Client: How does a nanobody grip a site that mixes charged and polar groups with exposed hydrophobic side chains, spread across loops and helices? That is the problem posed by my target, a putative bacterial N-acetylmannosamine-6-phosphate 2-epimerase.

The target sequence is: MSFFNKIRGTFIVSCQALENEPLHSSEIMSKMAKAAQEGGADAIRANSVKDIKAIKQEIDLPIIGIIKRDYSDSNIFITATKRELDELFSAPVDMIALDATMRKRPRGESLEEMVEYVKKHKPEIELMADISTIEEGVRAEQIGFDCVSTTLIGYTDETVGKAVFDDEFDILKKMKEKLSVPIVAEGKLNSPELAKSALNYGADYVVVGSAITRPQLITARFKKSISE

The starting nanobody is: EVQLVESGGGLVKPGGSLRLSCAASGFTLLQSDLFWFRQAPGKEREFVSAILDDAFTYYADSVKGRFTISRDNAKNSLYLQMNSLRAEDTAVYYCVTMEFKKSKPKFYWGQGTLVTVSS

A model of the two together, with the target as the first chain:
């Protein structure tokens, strides 16, 4: 069943904590996802097979899966190779998100071949393209991605200092004009008002992560305002 | 106020190593995206490395595998370990932080530390 047939609204929560974070634990991430569900999340984005399995045991929301893994020959770290795809095929995911930027993938792997690989082996799993530019989104749609997400704006050389909300969400307006697939806004949407604005300016879905699920960063935001 | 002070630059032979430090005050490093930039003589400033979203390390292609960015939250300091240095790494290196204020990027730059790679 399609991810888009399963999701009952527009609000996706990203539940992730990496090895160097205080809440790094599949058990903790499953409780975080359950809390997000109780708060009204319509789907969960999660990292690692172990976390995804633990989360799925606690909730009945659709899951967008990724694997974050560093490679010495590339700056791509979100579901970078077929290795990560094979791992995710063993997890209860409804959608896989991949870095869909123009950057060189590890070991010369091809994004186009990775999309074909998923369609051949797991055609029921839909694909999200994490992009940093509109050109990457256009290419991702042409390759066969099922949706495009602004996840990597600000995470590439050419987008340093940029965010999805720049210039009254101009990138979302442009994506709405150029793309036929659903548009997902993700990245630095640190208030309810910003998240709502992303939907108003053309996103079909919104993903919020650290503003909900990374208390050390939430604490830092409060502390900064109090200390000024 | 936000202040960034770089140190550890100097003269080193090709193939050598240096470790740059950046001491931050007026904020915690956890609150900002963290960068090293550099500027070679007669060239534009260029990106070297970053820690984004308090977790993701990122490197320019020209330095990946040779340079390592890190931070120490207890010392409120950012570091750049530079190994296998080449003549083309000669530049003034800047510690840079960025945060969004009212949905606009605000960059804070250190004064820089000179690295010279020469025989």
């Amino acid at each position: 069943m399609s991810f888009f047939n399963k999701i009952r609204g527009t609000f996706i929560v990203s539940c992730q904590a990496l090895e160097n974070e205080p809440l790094h634990s599949s058990e903790i991430m499953s409780k975080m996802a359950k809390a997000a569900q109780e708060g009204g999340a319509d789907a969960i984005r999660a990292n690692s097979v172990k976390d995804i399995k633990a989360i799925k045991q606690e909730i009945d929301l659709p899951i967008i899966g990724i694997i974050k893994r560093d490679y010495s020959d590339s700056n791509i770290f979100i579901t970078a190779t077929k290795r990560e795809l094979d791992e995710l095929f063993s997890a209860p995911v409804d959608m896989i998100a991949l870095d869909a930027t123009m950057r060189k993938r590890p070991r010369g792997e091809s994004l186009e071949e990775m999309v074909e690989y998923v369609k051949k082996h797991k055609p029921e799993i839909e694909l999200m393209a994490d992009i940093s530019t509109i050109e990457e989104g256009v290419r991702a749609e042409q390759i066969g991605f099922d949706c495009v997400s602004t996840t990597l704006i600000g995470y590439t050389d050419e987008t340093v200092g940029k965010a999805v909300f720049d210039d009254e969400f101009d990138i979302l307006k442009k994506m709405k004009e150029k793309l036929s697939v659903p548009i997902v806004a993700e990245g630095k949407l640190n208030s309810p008002e910003l998240a709502k604005s992303a939907l108003n300016y053309g996103a079909d879905y919104v993903v919020v992560g650290s503003a909900i699920t990374r208390p050390q960063l939430i604490t830092a935001r409060f502390k900064k305002s109090i200390s000024e | 106020e936000v202040q960034l002070v770089e140190s550890g630059g100097g003269l080193v032979k090709p193939g050598g190593s240096l470790r740059l430090s950046c001491a931050a005050s007026g904020f915690t490093l956890l609150q900002s995206d963290l960068f090293w930039f550099r500027q070679a003589p007669g060239k534009e400033r260029e990106f070297v490395s970053a820690i984004l979203d308090d977790a993701f390390t990122y490197y320019a292609d020209s330095v990946k595998g040779r340079f390592t960015i890190s931070r120490d939250n207890a010392k409120n300091s950012l570091y750049l370990q530079m190994n296998s240095l080449r003549a083309e790494d000669t530049a003034v290196y800047y510690c840079v932080t960025m945060e969004f204020k009212k949905s606009k990027p605000k960059f804070y730059w250190g004064q820089g530390t000179l690295v010279t790679v020469s025989s």

Consultant: All structures and outcomes here are computed predictions, untested by experiment. Numbering runs sequentially along each chain rather than by an antibody scheme. Each variant edits the best binder so far, the working design, and is compared with it.

Client: Is Asp53Val/Tyr58Ser something I'd regret ordering?

Consultant: Probably; predicted binding gets far worse. In the binder's CDR2, Asp53 rests against the target's Tyr155 and makes a salt bridge and a backbone hydrogen bond to its Arg214. Binder Tyr58 lies on the target's Asn75, Thr156 and Asp157, hydrogen bonding to the last. The edits remove a charge and a broad ring, but the variant has no reliable pose, and neither edit can be blamed alone.

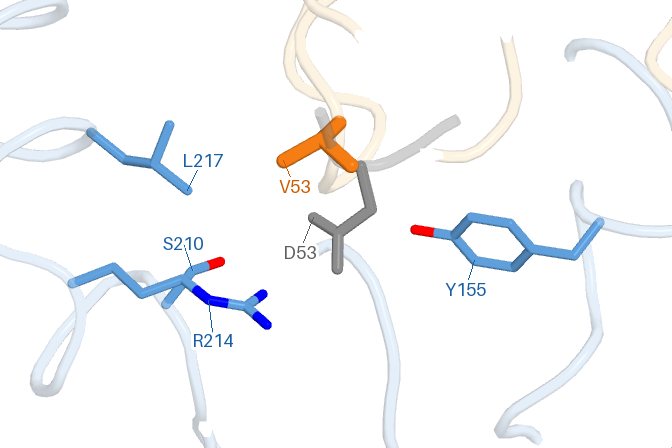
Asp53Val near target Tyr155, Arg214 and Leu217, with the old side chain gray, the new one orange and target residues blue. Dashes in these pictures mark polar contacts in a single prediction; the description keeps to bonds found in a majority of the models.

Client: Does Asp53Trp/Asp54Gln enhance binding?

Consultant: No, it is predicted to reduce binding sharply. Besides replacing Asp53, it changes the neighboring CDR2 residue Asp54, which touches the target's Leu217. Added bulk or lost negative charge near the target's Arg214 may be responsible, but the binder's placement is too uncertain to show new contacts.

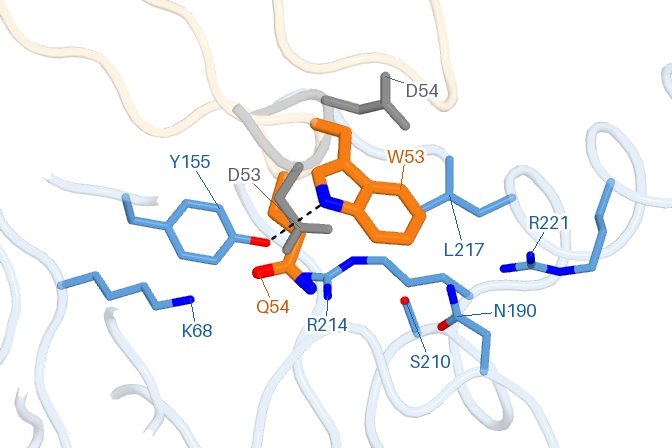
Asp53Trp/Asp54Gln with target Tyr155, Arg214, Leu217 and Arg221.

Client: In which direction does Leu52Tyr/Phe100Tyr shift affinity?

Consultant: Downward; predicted affinity drops a long way. Leu52 in CDR2 contacts the target's Tyr155, while Phe100 in CDR3 sits against its Ala163, Phe165 and Lys188. Both replacements are larger and more polar, which these spots may not accommodate, though no dependable pose is available to confirm it. The starting nanobody remains the working design.

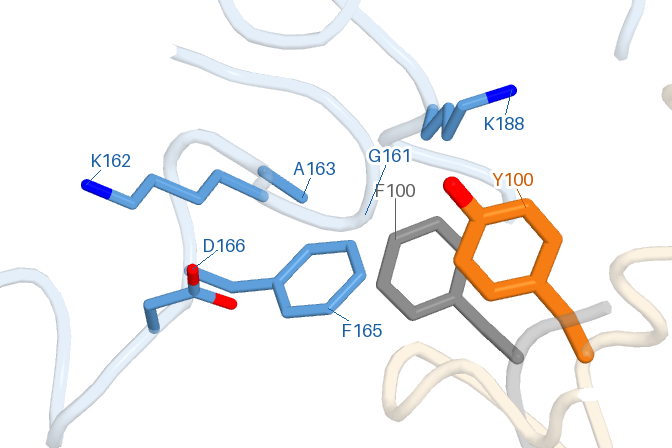
Phe100Tyr laid onto the earlier design's pose, beside target Ala163, Phe165 and Lys188.

Client: How do you rate Gln31Leu as a modification?

Consultant: Beneficial to binding, the predictions say. Gln31 in CDR1 touches Ala220 and Lys224 on a target helix. Leucine keeps those contacts and adds that helix's Leu217 and Arg221. Lysine and arginine have hydrocarbon stems beneath their charged tips, so this patch plausibly suits a nonpolar side chain better than an amide. Leu31 joins the working design.

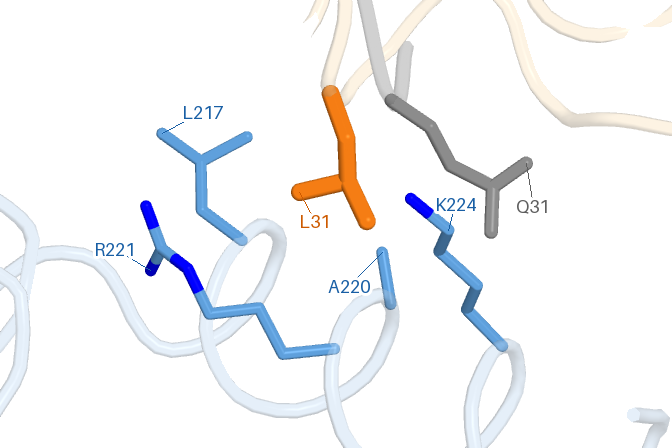
Gln31Leu with target Leu217, Ala220, Arg221 and Lys224.

Client: Is Tyr58Trp an upgrade or a downgrade?

Consultant: An upgrade in predicted binding. In the current working design, Tyr58 contacts the target's Asn75 and Tyr155. Tryptophan retains these, reaches target Thr156 and hydrogen bonds to Asp157, so its larger ring appears to cover this loop surface better. Nearby, binder Phe56 trades target Lys68 for Leu152. The binder's Asp53 loses its salt bridge to target Arg214, suggesting that this pairing is dispensable. Trp58 is carried forward.

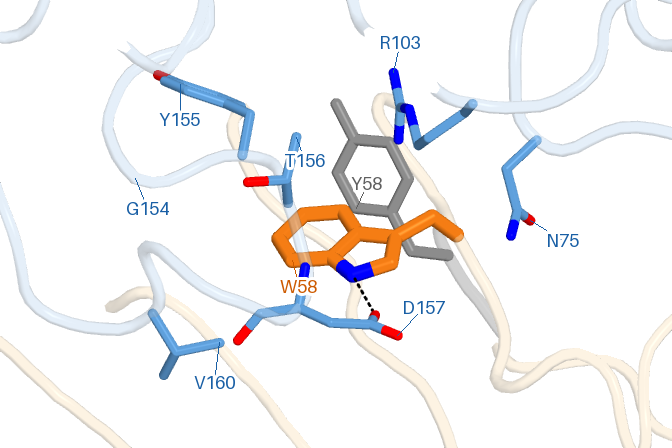
Tyr58Trp with target Asn75, Tyr155, Thr156 and Asp157.

Client: For my report, what is the expected effect of Phe107Val?

Consultant: It is expected to diminish binding greatly. Phe107 in CDR3 leans on the target's Val160, whereas valine makes no lasting contact. Binder Met98 now touches Val160, but binder Leu30 and Phe56 lose target Gln216 and Leu152, respectively. Hydrophobic character alone seems insufficient without the ring's reach, and Phe107 stays.

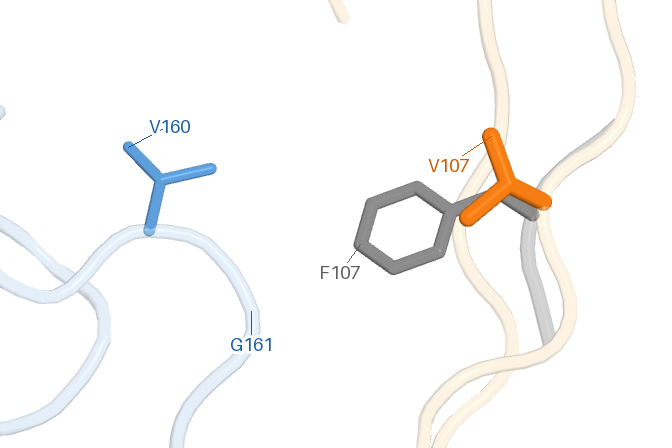
Phe107Val with target Val160 and Gly161.

Client: Would I regret ordering Phe35Tyr/Ser103Leu?

Consultant: No, it improves predicted binding. Position 35 in CDR1 meets the target's Val160 with either ring. In CDR3, Ser103 touches target Phe165, and leucine extends to Leu194 as well. Binder Leu30 and Lys64 give up contacts with target Gln216 and Ser74, respectively. The added hydrophobic packing is a plausible explanation, but neither edit appears alone, so the credit cannot be divided. Both enter the working design.

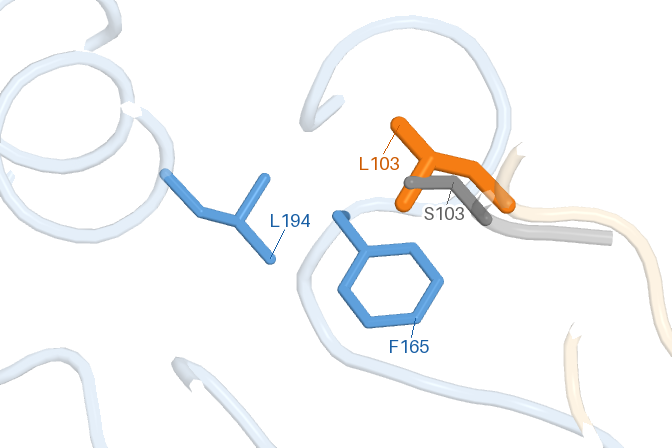
Ser103Leu with target Phe165 and Leu194.

Client: Does Asp33Glu enhance binding?

Consultant: No, it reduces modelled binding. Asp33 in CDR1 forms a salt bridge with the target's Lys188. Glutamate does too, and binder Ala55 even gains a contact with target Leu18, so the contacts don't explain the decline. The longer, more flexible side chain may cost more to hold in place.

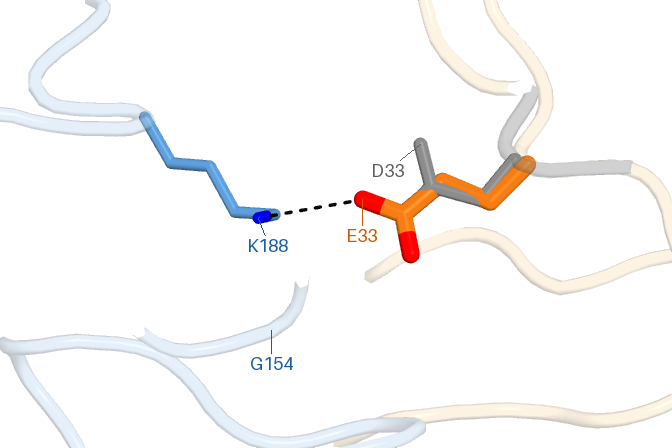
Asp33Glu with target Gly154 and Lys188.

Client: Which way does Asp33Phe move affinity?

Consultant: Downward, by prediction. The ring lies against the target's Tyr155 and Lys188 but cannot pair with the lysine's charge. Binder Trp58 also loses its hydrogen bond to target Asp157, and binder Phe100 loses touch with Lys188. The new packing apparently fails to repay those losses.

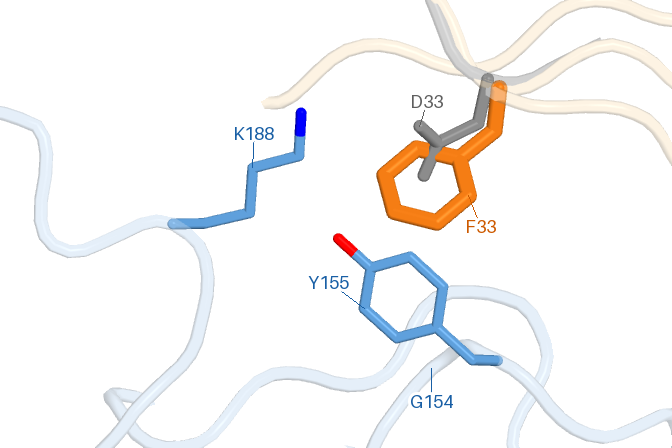
Asp33Phe with target Gly154, Tyr155 and Lys188.

Client: Rate Phe56Arg/Phe100Tyr for binding.

Consultant: Harmful, according to the predictions. Phe56 in CDR2 nestles among the target's Phe77, Ile78, Leu152 and Tyr155. Arginine keeps only the aromatic partners and brings a positive charge close to target Lys68, which probably repels it.

At binder position 100, tyrosine still meets target Ala163, Phe165 and Lys188, and it hydrogen bonds to the backbone of Gly161 and Lys162. Losses elsewhere include the salt bridge from framework Lys64 to target Asp70. The arginine is a natural suspect, but both variants containing Tyr100 fare poorly, so neither edit is cleared.

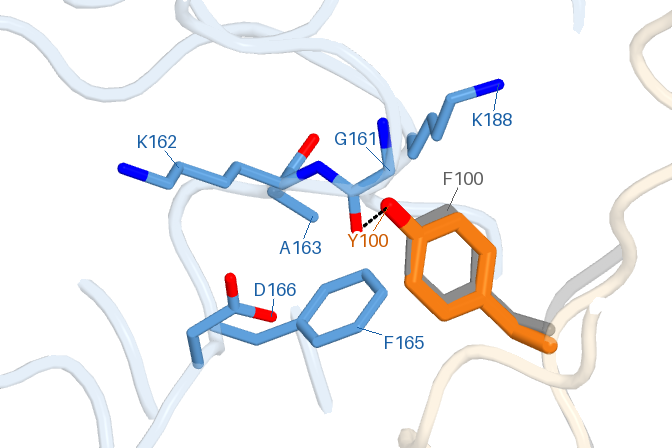
Phe100Tyr with target Gly161, Lys162, Ala163, Phe165 and Lys188.

Client: Is Asp53Gly an upgrade or a downgrade?

Consultant: A downgrade in computed binding. By now the binder's Asp53 has no persistent target contact, and glycine only grazes target Leu217, so contacts offer little explanation. Aspartate may help shape CDR2 or contribute a useful charge at a distance. Either idea would also fit the valine and tryptophan variants, although those carry additional edits.

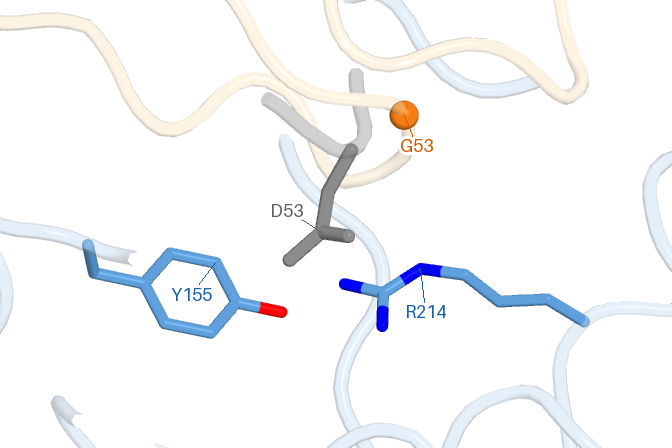
Asp53Gly with target Tyr155 and Arg214.

Client: Briefly, what effect should I expect from Phe100Asn?

Consultant: Expect much weaker binding. The binder's Phe100 fits against target Gly161, Ala163, Phe165 and Lys188, while the small, polar asparagine merely brushes Phe165 and Lys188. Its CDR3 neighbors Leu103 and Pro105 lose target Leu194 and Gly161, respectively, and binder Leu30 loses Leu217. This edit stands alone, so it is good evidence that the ring acts as an anchor.

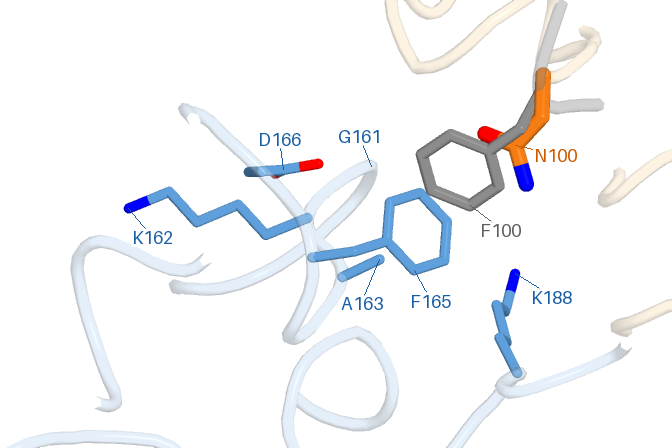
Phe100Asn with target Gly161, Ala163, Phe165 and Lys188.

Client: Is Asp33Tyr an order I'd regret?

Consultant: Probably; binding is predicted to worsen. Tyrosine touches the target's Lys188 without forming a salt bridge, and binder Lys64 loses its pairing with target Asp70. Taken with the phenylalanine and glutamate variants, this suggests that position 33 needs both a negative charge and a short side chain. Asp33 stays.

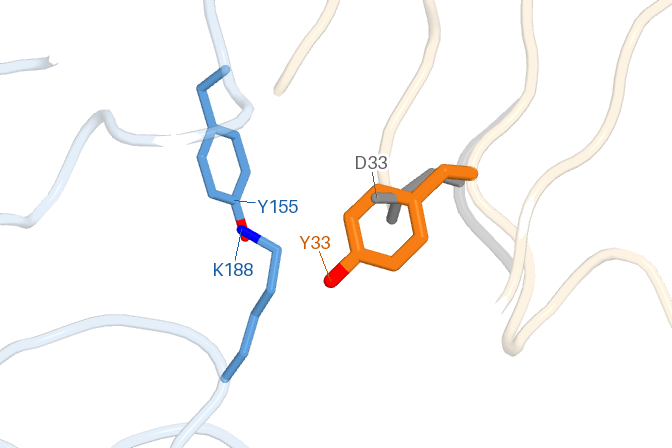
Asp33Tyr with target Tyr155 and Lys188.

Client: Does Phe100His/Pro105Gly enhance binding?

Consultant: No, it lowers predicted binding. Histidine keeps phenylalanine's contacts with target Ala163, Phe165 and Lys188 and hydrogen bonds to the backbone of Gly161. Pro105 in CDR3 rests on that same Gly161, whereas its replacement has no stable contact. CDR1 is affected too: Leu30 and Leu31 leave target Leu217, and Leu30 picks up target Lys223 and Lys224. A more polar ring, a looser loop or both could be responsible.

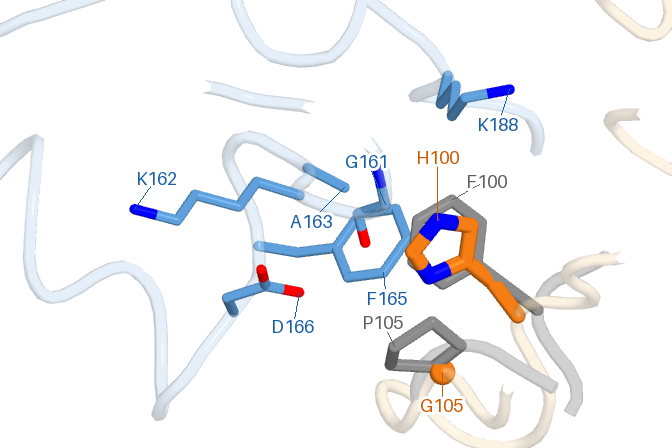
Phe100His/Pro105Gly with target Gly161, Ala163, Phe165 and Lys188.

Client: Predict how Leu31Val shifts affinity.

Consultant: In neither direction; predicted affinity is about the same. Valine keeps the target's Ala220, Arg221 and Lys224 but misses Leu217, while binder Thr28 gains a contact with Lys224. Nonpolar character therefore seems to matter more here than exact length. The working design retains leucine.

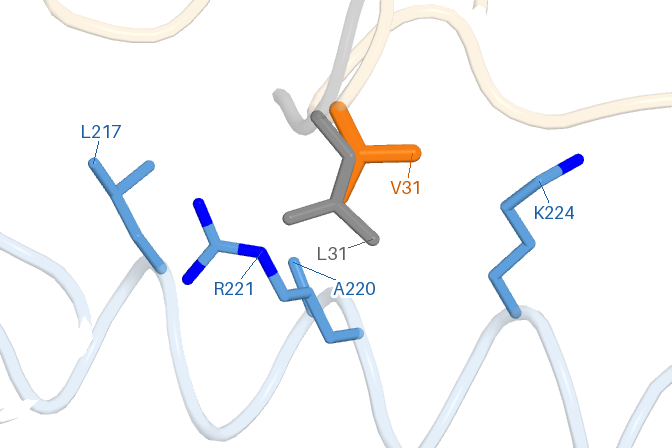
Leu31Val with target Leu217, Ala220, Arg221 and Lys224.

Client: How does Pro105Asn rate?

Consultant: Harmful to predicted binding. Asparagine replaces proline's packing on target Gly161 with hydrogen bonds to that residue's backbone and to target Asp166. Binder Leu30 gains target Lys223 and Lys224, and binder Phe37 gains Val160. However, binder Phe100 loses Gly161, and Leu30 and Leu31 both lose target Leu217. As the glycine variant also hints, proline's rigidity may hold CDR3 in a useful shape. New hydrogen bonds can also bring little benefit when they only replace bonds to water.

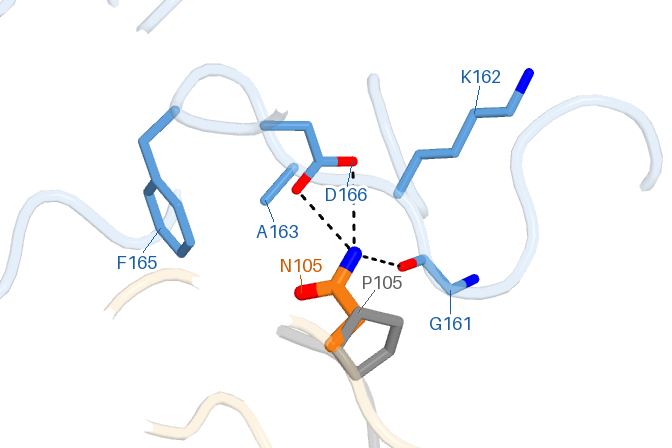
Pro105Asn with target Gly161, Phe165 and Asp166.

Client: Which design comes out best overall?

Consultant: The one carrying Gln31Leu/Phe35Tyr/Tyr58Trp/Ser103Leu. Its predicted binding is far better than the starting nanobody's, and its interface is modelled with confidence.

Its sequence is: EVQLVESGGGLVKPGGSLRLSCAASGFTLLLSDLYWFRQAPGKEREFVSAILDDAFTWYADSVKGRFTISRDNAKNSLYLQMNSLRAEDTAVYYCVTMEFKKLKPKFYWGQGTLVTVSS

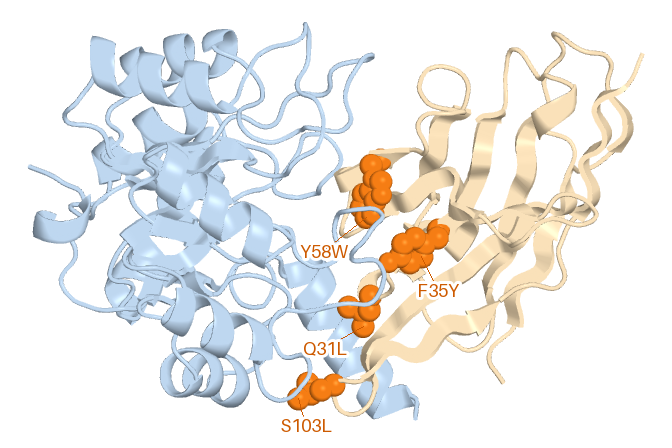
The whole final complex, with the target pale blue, the binder pale orange and side chains that differ from the start as orange spheres.

Client: What does this target want from a binder?

Consultant: The predictions favor broad aromatic and aliphatic packing around a well-placed charge. On the target's loops, they favor binder Phe100 against Ala163, Phe165 and Lys188, binder Phe107 on Val160, and binder Trp58 across Asn75 and Tyr155 through Asp157. Binder Phe56 appears to suit the hydrophobic patch around target Phe77. For the target helix bearing Ala220, leucine or valine serves at binder position 31, while binder Tyr35 and Leu103 are supported as a pair.

They also favor the binder's short, acidic Asp33 opposite target Lys188, and keeping its Asp53 and Pro105, possibly for loop shape. They argue against shrinking the rings at 100 and 107, lengthening or neutralizing residue 33 and, less certainly, placing a positive charge near target Lys68. Around the target's Gly161, they favor preserving nonpolar packing over trading it for hydrogen bonds.